The target is a SnoaL-like domain-containing protein, from a fold family in which helices pack against a curved β-sheet. The site takes in one face of a helix, parts of several strands and the neighbouring loops, and the binder is a helical minibinder of 66 residues.

Target sequence: MTPEQWVRNYAHAWETRNTYEIVSLFTPDASYYSYVFDEPHVGHNAIQLYWETAAGQQREIKVRMAKPIVSSDGEEGTNRAAVEWWTTMVDPEKGPVSVTGVMLVKFTVEGLCWELWEYWELQDGMREPPEGWGGID

Starting binder sequence: MRSSRREIRRFARRYARHYMRSRLPLGNVFIRLYRHLVREGYDVGSLSGLLALFRRELRRYKRRHR

This is the structural model for those sequences.
Amino acid sequence: MTPEQWVRNYAHAWETRNTYEIVSLFTPDASYYSYVFDEPHVGHNAIQLYWETAAGQQREIKVRMAKPIVSSDGEEGTNRAAVEWWTTMVDPEKGPVSVTGVMLVKFTVEGLCWELWEYWELQDGMREPPEGWGGID
Amino acid sequence: MRSSRREIRRFARRYARHYMRSRLPLGNVFIRLYRHLVREGYDVGSLSGLLALFRRELRRYKRRHR
Repeated sequence: MTPEQWVRNYAHAWETRNTYEIVSLFTPDASYYSYVFDEPHVGHNAIQLYWETAAGQQREIKVRMAKPIVSSDGEEGTNRAAVEWWTTMVDPEKGPVSVTGVMLVKFTVEGLCWELWEYWELQDGMREPPEGWGGID
Repeated sequence: MRSSRREIRRFARRYARHYMRSRLPLGNVFIRLYRHLVREGYDVGSLSGLLALFRRELRRYKRRHR
């Protein structure tokens, strides 16, 4: 699985709220930093729990992914990616929210993620990305 | 293993207040609540039950802080 395929699968799983598809993108011992100042979600069970309480509670999810910036400079020539993302959604308690940021993803040779870091900003309201954001079609 | 529903509700209320005052997503704050309760030895029951309790406390906060 290429980094680009991985990112597409991640976005699709998020929009469809498919926590099993999300978990399948990670190694059994992966670390997922959904907030850089918190302990990571470690392993499939913890990642699934987080996604059930995050995406599983969101509605009207629209995920936009910029073109991934990929480097083959990881351990043993493995890939790393940086991906800007912009997601709008409806939270049942807060109403419309927008979240945009970057995720840093480290891959195995098979193309599974073993470490992910999210860096993001959240705003109340439905906010669309500015024109030309992410350089995507 | 602790099973006090009143204590669990009290923690849920505190974390609900934190969520409403912060720019953190619901999942991030809920996971903090869950981890805290497990670390302290509480029997949290089902995940869906704890989430429902957490959401109930969120709605109470909103009513009291118009």

Every structure and outcome here is computed, with effects on binding estimated from modelled interfaces rather than measured. Each variant is compared with the baseline, the best design up to that point, and mutations always refer to the binder.

R35L, in the second helix, makes the design less likely to bind, by the model. The arginine hydrogen-bonds to target H41 and to the backbone of target E39 and P40. A leucine side chain can make none of these bonds, which probably accounts for the loss, although the variant cannot be placed reliably on the target.

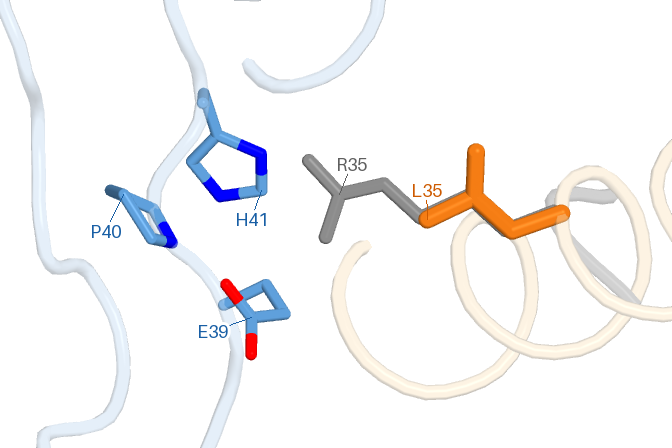
R35L beside target E39, P40 and H41, with the old side chain in gray, the new one in orange and target residues in blue. Throughout, dashed lines are the polar contacts of just the one model drawn; some don't hold up in repeat predictions, and the text doesn't count them.

L26Q, at the start of the same helix, leaves the predicted chance of binding about where it was. The leucine only grazes target T53, Q57, D91 and E93, so there may be little to lose in this baseline. The glutamine's position is uncertain, and the starting design stays.

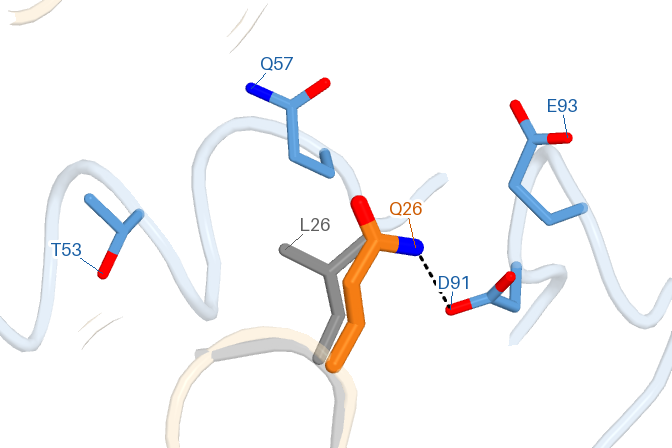
L26Q with target T53, Q57, D91 and E93.

With I31M, the model finds binding about as likely as before. The isoleucine rests on L49 and Y50 of the target helix. Methionine is similarly hydrophobic and might do the same job, but there is no dependable structure to confirm this, and it is not kept.

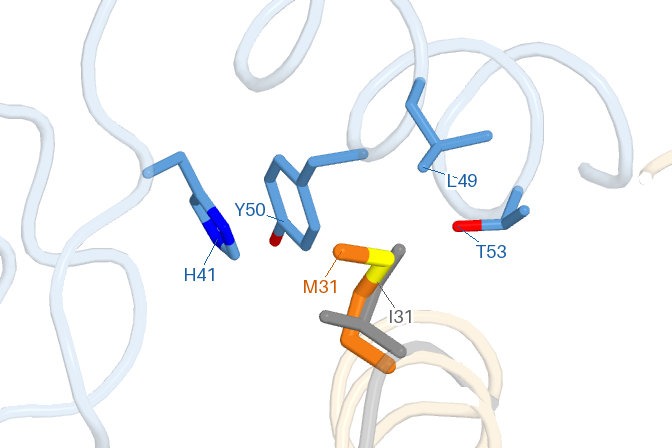
I31M near target H41, L49, Y50 and T53.

R32Y lowers the modelled likelihood of binding. The arginine forms a salt bridge with target D38, which a neutral tyrosine cannot maintain. The model settles on no clear arrangement for the variant, so whether the missing charge or the new side chain is responsible remains open.

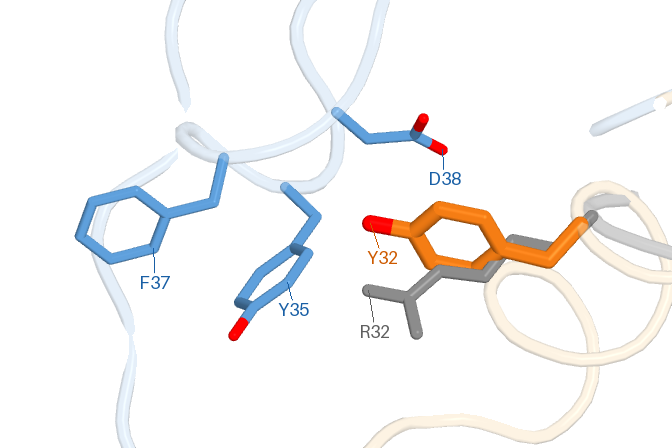
R32Y with target Y35, F37 and D38.

I31Y is more likely to bind, by the model, and becomes the baseline. Tyrosine keeps the isoleucine's contacts with target L49 and Y50, extends the packing to H41 and T53, and hydrogen-bonds to H41. A broad ring with a polar tip seems to fit this partly polar patch better than isoleucine or methionine. Elsewhere, binder Y19 and L26 gain backbone-mediated hydrogen bonds with target K94 and D91 respectively, and L26 settles against Q57, while binder L24, N28 and R35 each lose a contact.

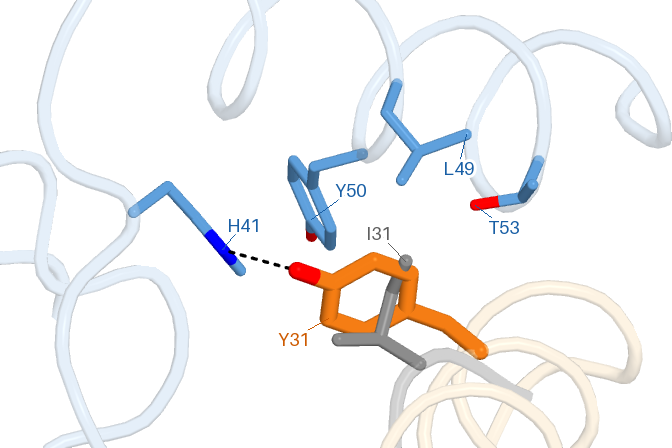
I31Y among target H41, L49, Y50 and T53.

L51Y, in the third helix, makes no real difference to predicted binding. Where leucine just brushes target Q57, tyrosine packs against it and adds a hydrogen bond. Binder L26 loses its own contact with Q57, however, so the two may simply trade places as its partner. Leucine stays.

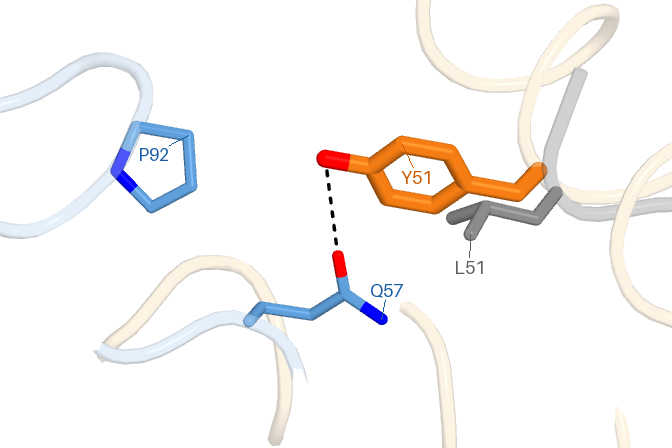
L51Y with target Q57 and P92.

Y19K, in the first helix, leaves the design far less likely to bind in the model. The tyrosine hydrogen-bonds to target D91, lies against E93 and K94, and makes backbone-mediated hydrogen bonds with K94. Lysine might seem suited to the acidic residues, but it lacks the ring and would bring a positive charge near target K94. Those explanations are tentative, as the resulting complex is poorly defined.

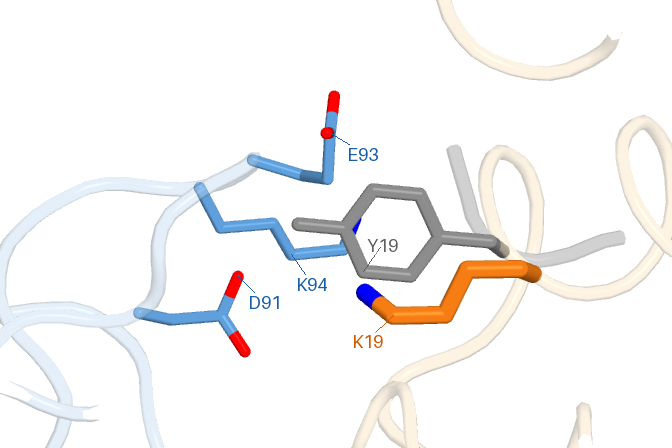
Y19K beside target D91, E93 and K94.

For G27N, in the second helix, the computed likelihood of binding falls sharply. The glycine sits by target T53, A54 and Q57 with hardly any contact. The variant has no reliable placement, but one plausible reading is that having no side chain lets the two helices approach closely.

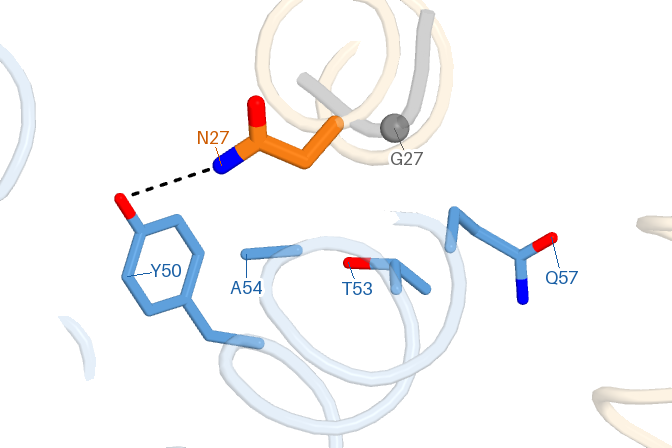
G27N facing target Y50, T53, A54 and Q57.

G27F is also far less likely to bind, by the model, and its placement is again unresolved. Since a modest polar side chain and a large hydrophobic one both do badly next to target T53, A54 and Q57, lack of room is a likelier cause than polarity. Glycine is retained.

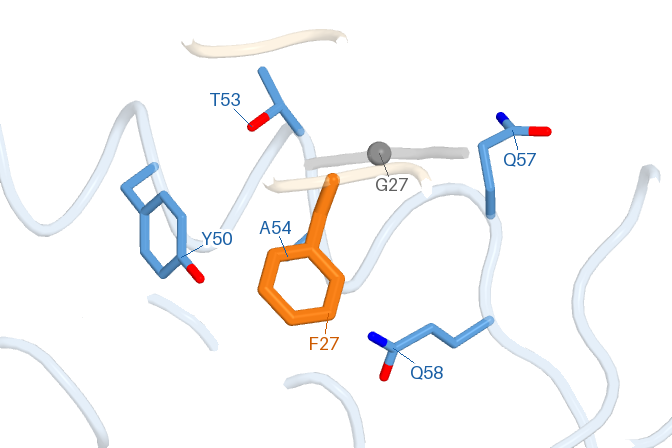
G27F with target Y50, T53, A54, Q57 and Q58.

L26A reduces the predicted chance of binding. In this baseline the leucine packs against target Q57, P92 and E93, and its backbone hydrogen-bonds to D91. Alanine is probably too short to keep that packing, though its contacts cannot be read with confidence. The neutral result for glutamine would fit a need for length, but it came from a baseline in which this position was less engaged.

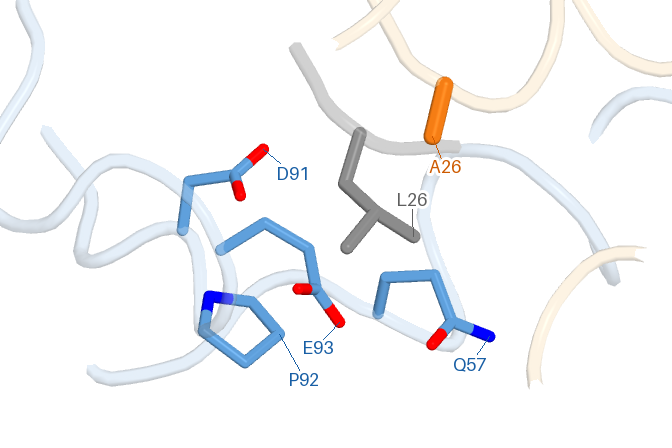
L26A near target Q57, D91, P92 and E93.

R23I, in the loop between the first two helices, is neither more nor less likely to bind to any clear degree, by the model. The arginine skims target K94, W120 and L122, whereas isoleucine packs on L122. Binder N28, L47 and R55 gain contacts while Y19, L24 and L26 lose some, and the changes may cancel. The mutation is dropped.

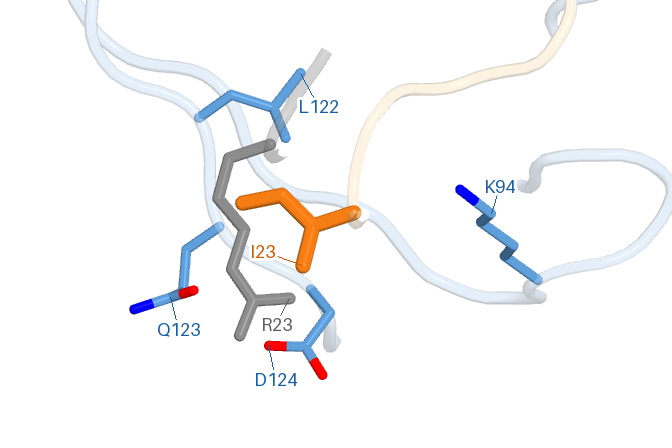
R23I with target K94, L122, Q123 and D124.

R32F raises the modelled likelihood of binding and is carried forward. Phenylalanine keeps the arginine's packing against target Y35 and gives up the salt bridge to D38, which binder R35 takes over. An aromatic pairing may therefore come without leaving the acid unpartnered. The contacts do not explain why tyrosine did worse here: its hydroxyl could matter, but so could its being tested before I31Y was in place.

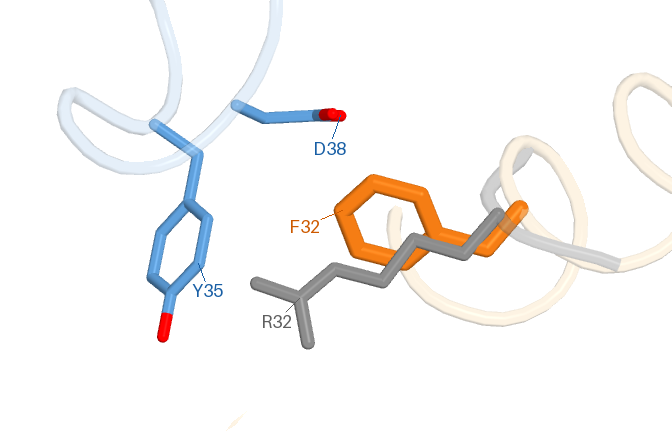
R32F beside target Y35 and D38.

With S46T, in the loop before the third helix, the model rates binding as more likely, and this is the new baseline. Neither residue makes a lasting contact with the target, so any effect is presumably indirect. Binder Y31 gains packing on target Y35 and binder L47 on target L49, while binder P25, L26 and N28 each lose a contact. These shifts offer no clear explanation.

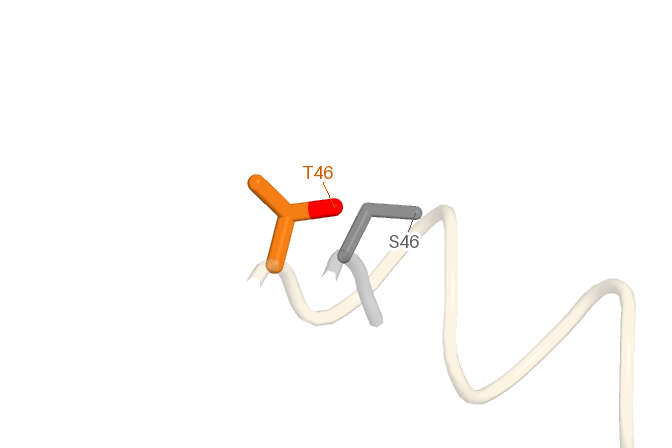
S46T, with no target residue close enough to be drawn.

P25L, just before the second helix, makes predicted binding more likely and joins the baseline. Proline packs only on target L122, while leucine also reaches M89 and D91. The longer side chain appears to cover more of the hydrophobic surface that M89 and L122 present on the sheet. Binder R23 and N28 gain packing on target Q123 and Y35 respectively, and binder Y31 exchanges target Y35 for L49.

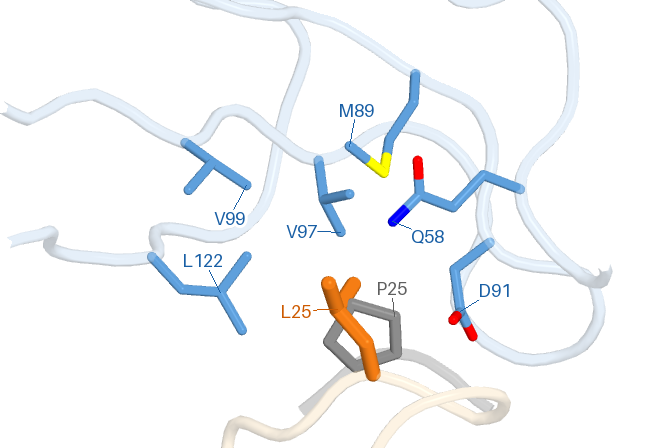
P25L among target Q58, M89, D91, V97, V99 and L122.

N28D, in the second helix, leaves the model's estimate of binding essentially unchanged. Asparagine and aspartate are alike in shape, and both pack on target Y35 and hydrogen-bond to it. The charge brings no evident benefit, and the baseline stands.

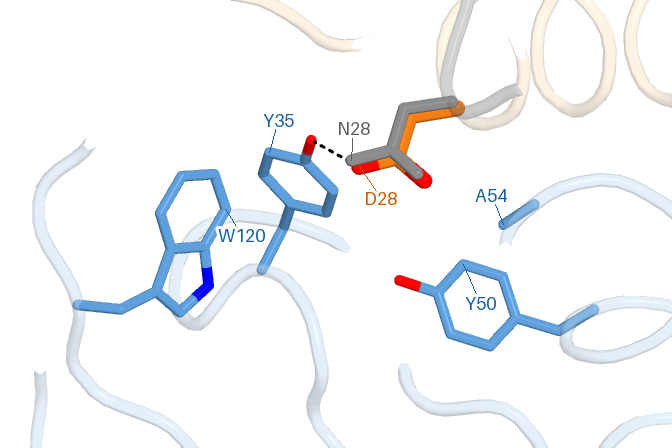
N28D with target Y35, Y50, A54 and W120.

N28D together with L58V gives a design more likely to bind, by the model, and both mutations are kept. Position 28 holds the same contacts with target Y35, while valine in the third helix packs on target E93, which leucine scarcely reached. Binder K62 gains a hydrogen bond to the E93 backbone and L24 packs on target Y35, though binder R23 and L47 lose packing. The smaller side chain may let the helix sit closer to the loop. Because N28D alone was neutral, the gain points to L58V or to the combination, since L58V is not tested alone.

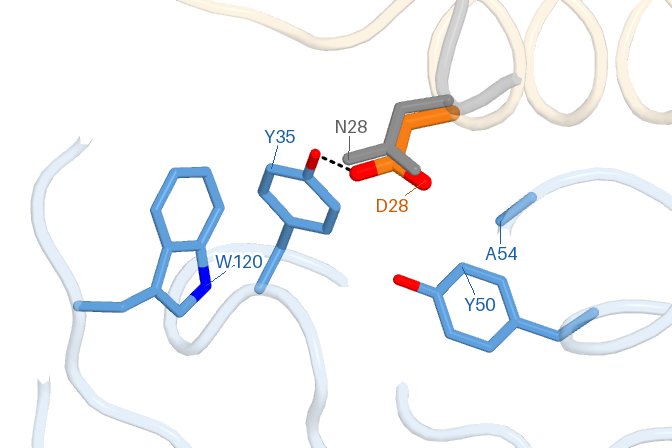
The N28D mutation of this pair, with target Y35, Y50, A54 and W120.

Y31E makes binding far less likely in the model. Glutamate touches target Y50 and T53 but loses the tyrosine's hydrogen bond to H41 and its packing on H41 and L49. The salt bridges from binder R35 and R39 to target D38 and E39 also disappear. Removing the ring and placing an acid on a largely uncharged patch probably unsettles this whole side of the interface, so tyrosine remains.

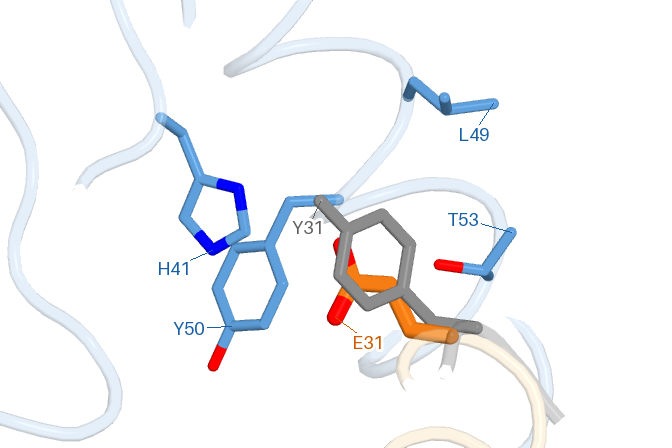
Y31E with target H41, L49, Y50 and T53.

The best design overall carries P25L, N28D, I31Y, R32F, S46T and L58V. By the model it is far more likely to bind than the starting design, and its interface is predicted with confidence.

Final binder sequence: MRSSRREIRRFARRYARHYMRSRLLLGDVFYFLYRHLVREGYDVGTLSGLLALFRREVRRYKRRHR

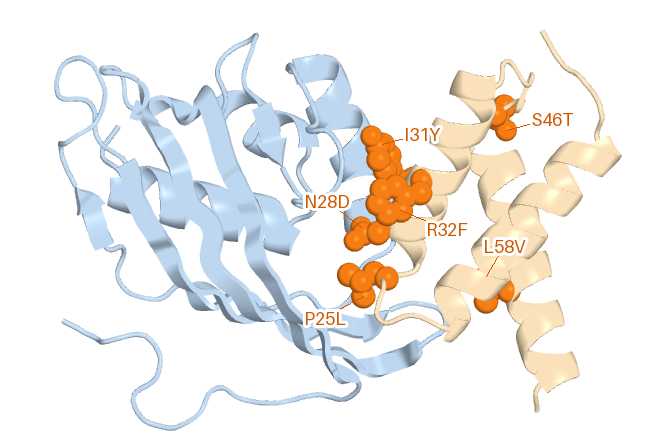
The final complex, with the target in pale blue, the binder in pale orange and the side chains that differ from the start as orange spheres.

Against the target helix, the predictions favor a tyrosine at binder position 31 that spans H41, L49 and Y50, with glycine at 27 allowing a close approach. Binder F30, Y34, L47 and L51 supply the surrounding packing. On the sheet, they favor leucine at 25 over target M89 and L122. Target Y35 is met by binder L24, phenylalanine at 32, and either asparagine or aspartate at 28.

The target loop from D91 to K94 is best served by tyrosine at binder position 19 and a side chain longer than alanine at 26, with valine at 58 favored alongside D28. Basic residues meet the exposed acids: binder R35 and R39 pair with target D38 and E39, and binder R55, R59 and K62 with E93, though of these only R35 is tested by mutation. Threonine at 46 is preferred for reasons that remain unclear. Above all, the predictions argue against added bulk at binder position 27, an acid at 31 and lysine at 19, and less strongly against alanine at 26, leucine at 35 and, in the starting background, tyrosine at 32.